# Fitting a minibinder to a glucose transporter subunit

A binding site that mixes oily and charged groups poses a chemical problem: a partner must cover the nonpolar surface while leaving each nearby charge with water or a suitable neighbour. Subunit IIA of the PTS glucose transporter from Nocardia presents such a site, spread across strands, loops and a short stretch of helix.

Target sequence: MTIRITAPLDGRAVPLSEVPDPVFSAEMVGSGVAVEPLDTYAATTVVAPVSGTIVKLHPHAAVIVTGNGTGVLLHVGIDTVGKPELFERNAVAGMYVTVGEPLITFSPNEIRRQGLSAAVPVVIMDTAPGSVRDPHLGPVTKGSVLFSF

Starting minibinder, 92 residues: MSDLFEAMRDLVDEAREAGFGNIEPDGEVVEEDGEPVLLYSMEGEERILSQDEVERFMEVNSNLTRDQLVYKLIDFMILKFMSPDDEEERRR

All structures and binding outcomes here come from computation, not experiment. Each candidate is built from, and compared with, the parent sequence, meaning the best design so far. Residues belong to the binder unless labelled as the target's.

## Candidate 1

Arginine goes in place of Lys72 and serine in place of Leu79, both in helix 3. Lys72 forms salt bridges with target Asp21 and Asp79, while Leu79 rests against target Phe24 and Leu73.

The pair appears detrimental to predicted binding. No reliable bound arrangement emerges, so the new contacts are unknown. Small, polar serine may cover the oily patch poorly, though arginine could also contribute.

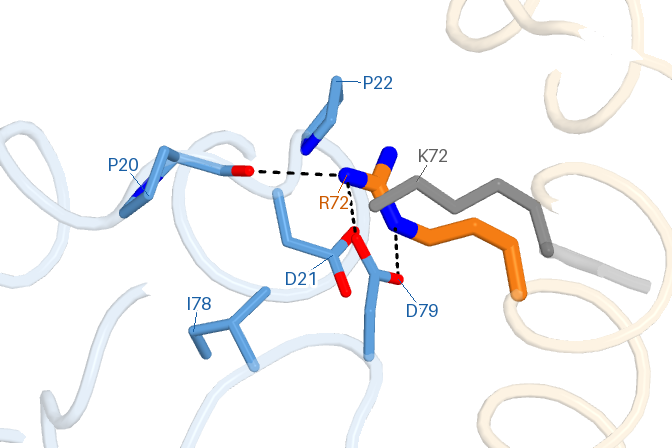
Arginine (orange) in place of Lys72 (gray), with target residues in blue, including Asp21 and Asp79. Only one of the repeated predictions is pictured each time, with dashes for its possible hydrogen bonds; the text follows the consensus of the predictions, so the two can differ.

## Candidate 2

Aspartate goes in place of both Glu45 and Asn61, methionine in place of Leu79, and lysine in place of Met82. Glu45 pairs with target Lys56, Asn61 grazes target Pro22 and Val23, and Leu79 covers target Phe24 and Leu73. Met82 lies across the target's strands, including His58 and Val63.

This variant probably binds about equally in the model, and the parent stays. The binder shifts, Met79 meets target Phe24, Val29, Leu73 and His75, and Lys82 pairs with target Asp126. These contacts may offset those lost from Glu45 and Met82.

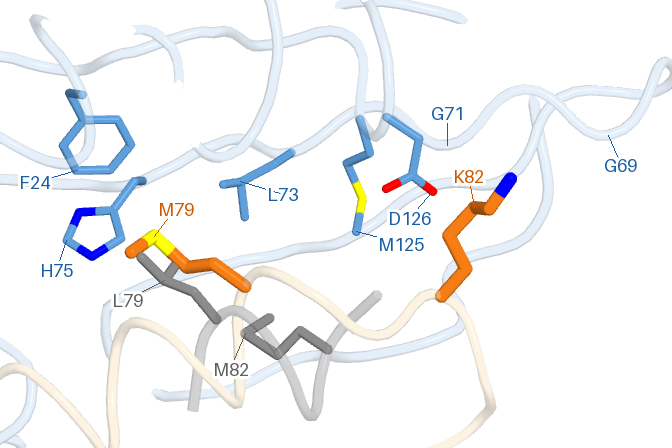
Methionine in place of Leu79 and lysine in place of Met82, with target Phe24, Leu73, His75 and Asp126.

## Candidate 3

Methionine goes in place of Ile23, a loop residue brushing target Val81, and glutamate in place of Phe81, which leans on target Lys56 from helix 3.

With these swaps, the predicted association seems to hold, and neither is kept. Met23 skims target His58 and Val81. Glu81 hardly reaches target Lys56 and forms no salt bridge, which suggests that the ring it replaces contributes little.

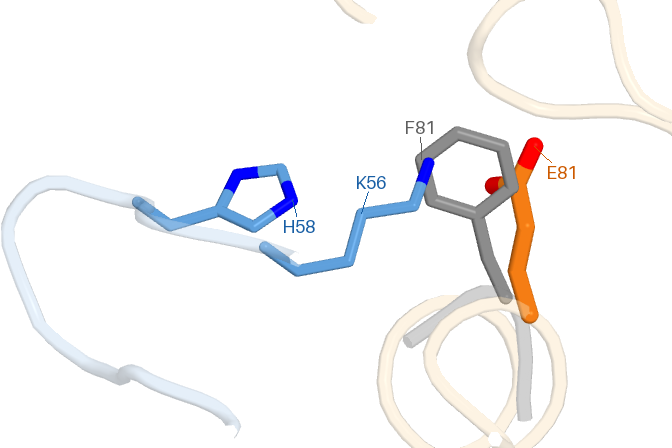
Glutamate in place of Phe81, with target Lys56 and His58.

## Candidate 4

Leucine goes in place of Val54, which has no lasting target contact, and histidine in place of Asp75. This helix 3 aspartate hydrogen-bonds to target His75 and rests on target Val81, close to target Asp21.

The pair appears beneficial to computed binding and enters the parent sequence. Leu54 stays off the target, while the binder's His75 still meets target Val81. Relief of repulsion between the aspartates plausibly outweighs the loss of the hydrogen bond and some nearby packing, although neither swap is tested alone.

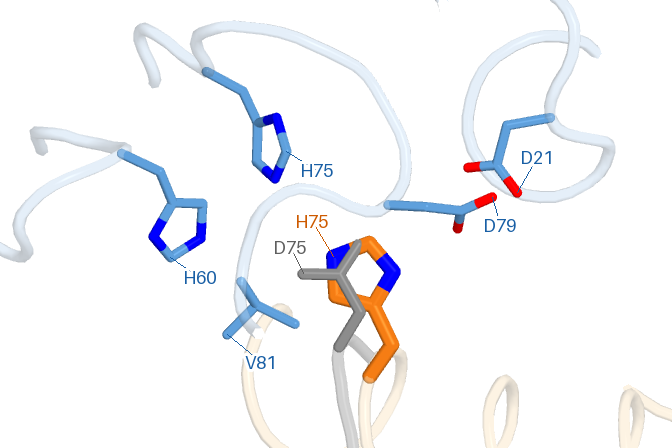
Histidine in place of Asp75, with target Asp21, His75, Asp79 and Val81.

## Candidate 5

Glutamine goes in place of Glu43, leucine in place of both Tyr71 and Phe81, and methionine in place of Phe76. Glu43 grazes target His58. Along helix 3, Tyr71 meets target Asp79, Phe76 covers target Val23 and Met28, and Phe81 meets target Lys56.

This variant probably binds far worse, by prediction, and has no dependable placement. Since position 81 has already tolerated losing its ring, the rings of Tyr71 and Phe76 are likelier to be missed.

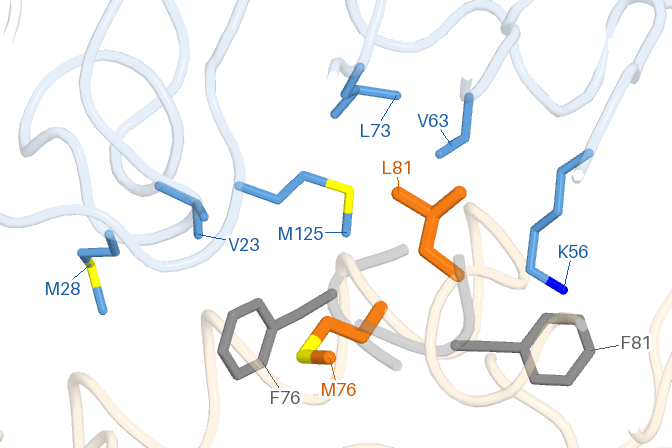
Leucine in place of Phe81 and methionine in place of Phe76, with target Val23, Met28 and Lys56.

## Candidate 6

Glutamate goes in place of Asp10 in helix 1, and leucine in place of Asp85 in the loop after helix 3. Neither aspartate touches the target consistently in the parent.

With these swaps, the modelled association seems to improve, and both are carried forward. Glu10 makes no steady contact, and Leu85 just brushes target Asp126. Asp85 lies near that acid in the starting design, so removing its negative charge may help.

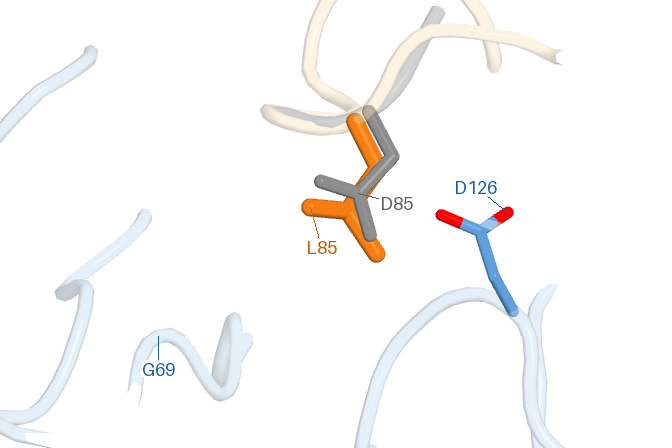
Leucine in place of Asp85, with target Gly69 and Asp126.

## Candidate 7

Glutamine goes in place of both Arg47 and Arg90. Arg47, in strand 3, sits near the like charge of target Lys56, while Arg90, in helix 4, forms a salt bridge with target Asp126.

The double swap appears detrimental to predicted binding. Neither glutamine holds a target contact, and Lys80 also loses its bridge to target Asp126. Giving up the Arg90 pairing may cost more than easing the repulsion at position 47 returns.

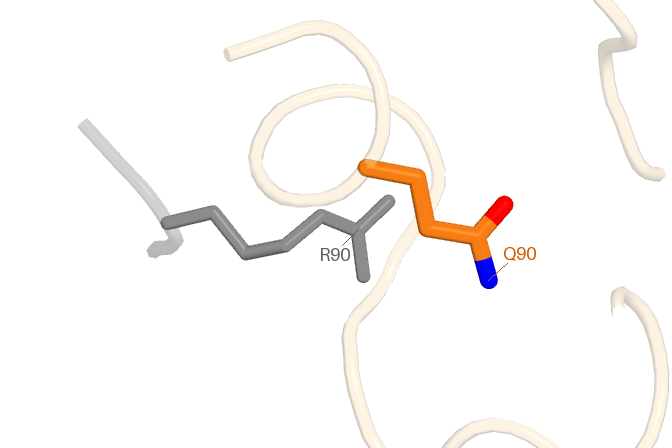
Glutamine in place of Arg90, with the parent overlaid on the new pose and no target residue near enough to draw.

## Candidate 8

Leucine goes in place of both Val60 and Pro84. From helix 2, Val60 presses on target Pro22 and Met28, while the loop proline nestles against target Val65 and Gly71.

In the model, this variant probably binds worse. Leu60 trades target Met28 for target Ala26, and Leu84 leaves the proline's patch, only grazing target Asp126. Proline's compact, rigid ring may be what seats this loop, though either swap could be responsible.

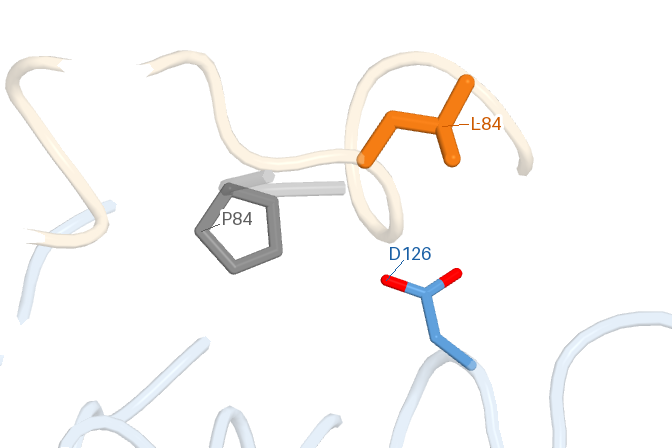
Leucine in place of Pro84, with target Asp126 and the parent overlaid on the new pose.

## Candidate 9

Tryptophan goes in place of Ile23, tyrosine in place of Phe57, methionine in place of Asn61, and glutamine in place of Met82. Ile23 skims target Val81, and Phe57 and Asn61 skim the region around target Val23. Met82 lies against target Lys56, His58, Ala61 and Val63.

With these swaps, the predicted association seems to deteriorate sharply. No trustworthy complex is available to explain why. Losing methionine's packing may matter, but candidate 2 absorbs that loss, so crowding by the three larger side chains is also possible.

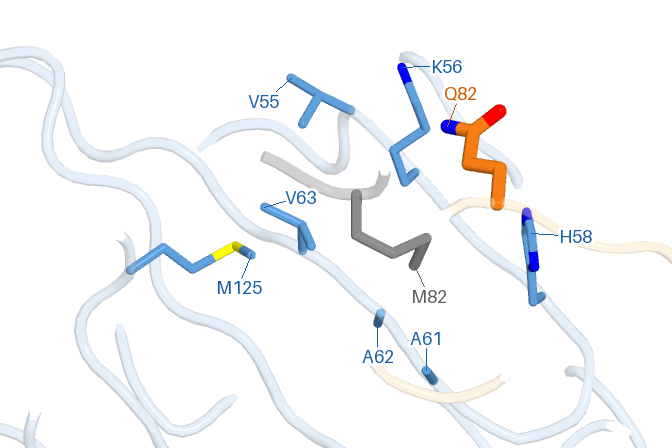
Glutamine in place of Met82, overlaid on the parent's pose, with target Lys56, His58, Ala61 and Val63.

## Candidate 10

Glutamate goes in place of Asp26, a strand 1 residue without steady target contact, and isoleucine in place of Val60, which meets target Pro22 and Met28.

The pair appears detrimental to computed binding. Glu26 stays clear, while Ile60 keeps valine's partners and adds target Val23 and Ala26. These contacts do not explain the decline.

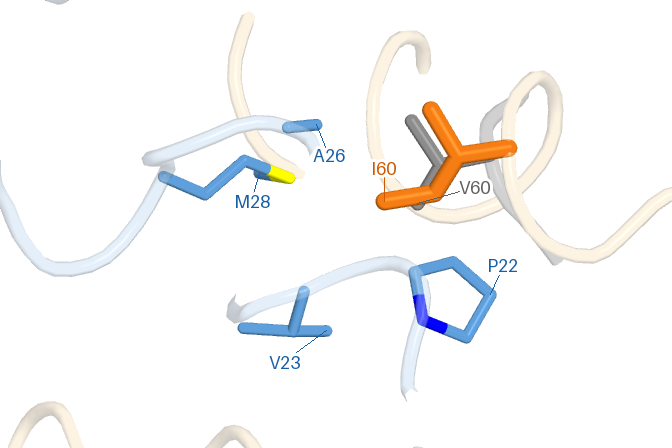
Isoleucine in place of Val60, with target Pro22, Val23, Ala26 and Met28.

## Candidate 11

Arginine goes in place of Asp3, alanine in place of both Gly21 and Phe81, and glutamate in place of Asp52. Only Phe81 has a steady partner, target Lys56.

This variant is predicted to bind about equally, so the parent stays. Ala81 scarcely reaches target Lys56, and the other three remain off the interface. Again, the ring at position 81 looks dispensable.

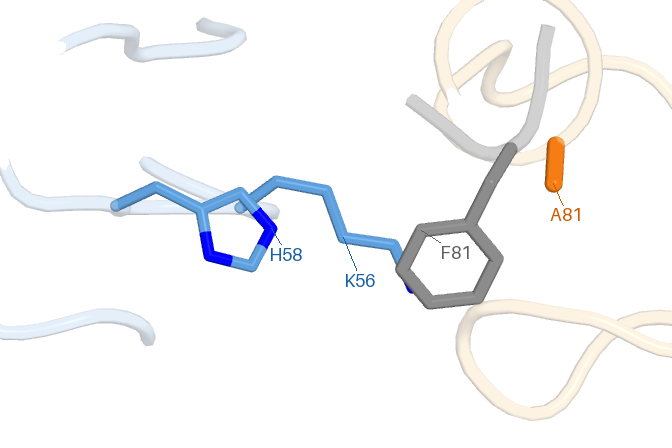
Alanine in place of Phe81, with target Lys56 and His58.

## Candidate 12

Tyrosine goes in place of Ile23, which brushes target Val81, and phenylalanine in place of Pro84, which sits on target Val65 and Gly71.

With these swaps, the modelled association seems to deteriorate. Tyr23 still only brushes target Val81. The binder shifts, and the Phe84 backbone hydrogen-bonds to target Lys56, which loses its packing with Phe81 and Met82. As in candidate 8, a larger residue may unseat the proline's loop.

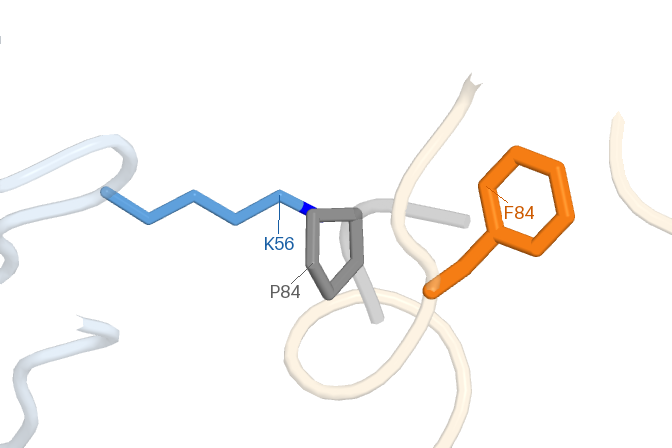
Phenylalanine in place of Pro84, with target Lys56 and the parent overlaid on the new pose.

## Candidate 13

Isoleucine again goes in place of Val60, beside target Pro22 and Met28, now with alanine in place of Glu87, a helix 4 residue lacking steady target contact.

The pair appears inconsequential for predicted binding and is not kept. Ile60 adds target Val23, Ala87 stays clear, and the binder's His75 gains a hydrogen bond to target Asp79. Together with candidate 10, this suggests that extra bulk at position 60 buys little.

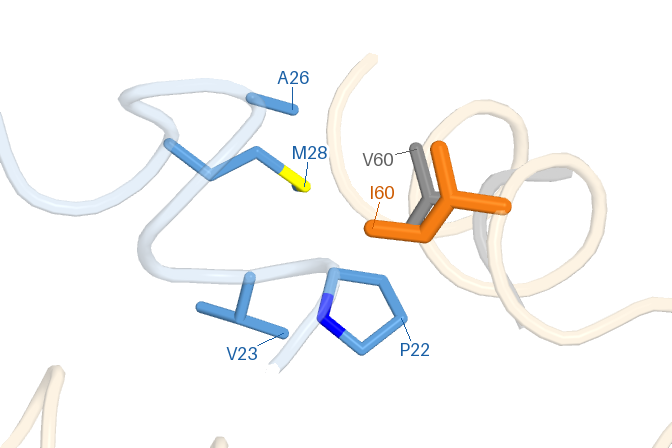
Isoleucine in place of Val60, with target Pro22, Val23, Ala26 and Met28.

## Candidate 14

Valine goes in place of Phe57, which lightly touches target Val23 and Met28 from helix 2, and lysine in place of Arg90, a partner of target Asp126.

This variant probably binds worse, by prediction. Val57 grazes only target Met28, and neither Lys90 nor Lys80 bridges to target Asp126. Arginine's reach and broad charged tip may matter beyond its charge, though the lost ring could also contribute.

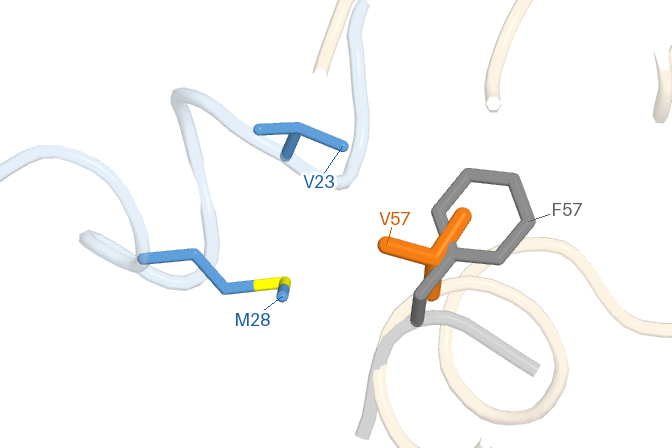
Valine in place of Phe57, with target Val23 and Met28.

## Candidate 15

Tyrosine goes in place of Phe20, lysine in place of Ser62, valine in place of Lys80, and alanine in place of Phe81. In the loops, Phe20 rests on target Val81 and Ser62 has no steady partner. In helix 3, Lys80 pairs with target Asp126 and Phe81 meets target Lys56.

With these swaps, the predicted association seems to improve greatly, and all four join the parent sequence. Tyr20 stays on target Val81, Lys62 and Val80 make no lasting contact, and Ala81 grazes target Lys56. Elsewhere, Phe57 settles onto target Val23, and Arg47 no longer lies near target Lys56. Candidate 11 shares Ala81 and both adjustments without improving, so the other three swaps are probably involved, for reasons the contacts do not reveal.

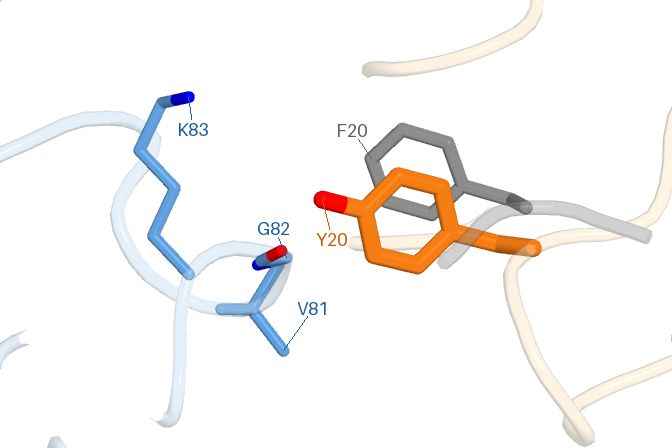
Tyrosine in place of Phe20, with target Val81, Gly82 and Lys83.

## Candidate 16

In helix 3, alanine goes in place of Leu69, which has no steady target contact, and glutamate in place of Ile78, which skims target Val81.

The pair appears detrimental to computed binding, although the contacts are essentially unchanged. A charge beside oily valine may be unfavourable, or trimming Leu69 may loosen the binder's own fold.

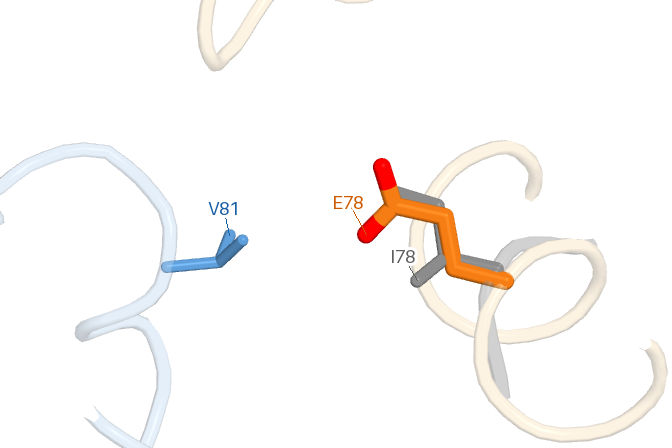
Glutamate in place of Ile78, with target Val81.

## What this target wants from a binder

The best design is candidate 15, which also carries the swaps of candidates 4 and 6. It is predicted to bind far better than the start, with a confidently modelled interface.

Final sequence: MSDLFEAMRELVDEAREAGYGNIEPDGEVVEEDGEPVLLYSMEGEERILSQDELERFMEVNKNLTRDQLVYKLIHFMILVAMSPLDEEERRR

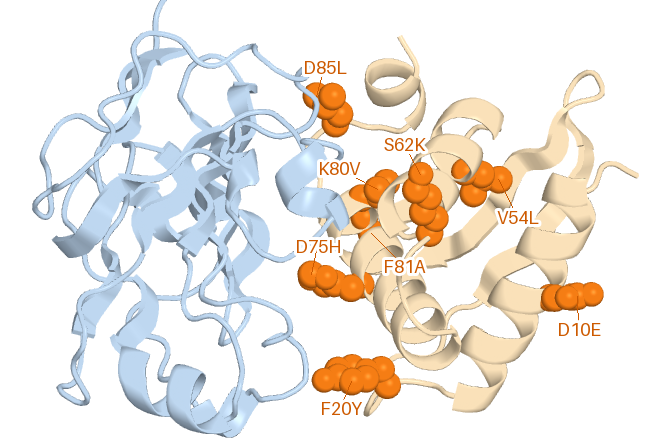
The final complex, with the target pale blue, the binder pale orange and side chains that differ from the start as orange spheres.

The predictions favor an interface built on helix 3. Positive Lys72 pairs with target Asp21 and Asp79, and aromatic Tyr71 rests on the latter. Large nonpolar residues cover the oily surface: Phe76 on target Val23 and Met28, Leu79 on target Phe24 and Val29, and Met82 on the target's strands. Histidine is favored over aspartate at position 75, and in the final model it hydrogen-bonds to the target's His75.

Around that helix, the favored design places Tyr20 on target Val81, Glu43 against target Lys56 and His58, Phe57 on target Val23, and compact Val60 on target Pro22, Ala26 and Met28. It keeps proline at 84, with uncharged leucine at 85, while alanine suffices at 81. Arg90 seems worth retaining, although its salt bridge is absent from the final model.

The predictions argue against acids facing target Asp21 or Asp126, bulky replacements for Pro84, and stripping large nonpolar side chains from the binding face of helix 3. Because every candidate combines swaps, each preference for a single position remains an inference.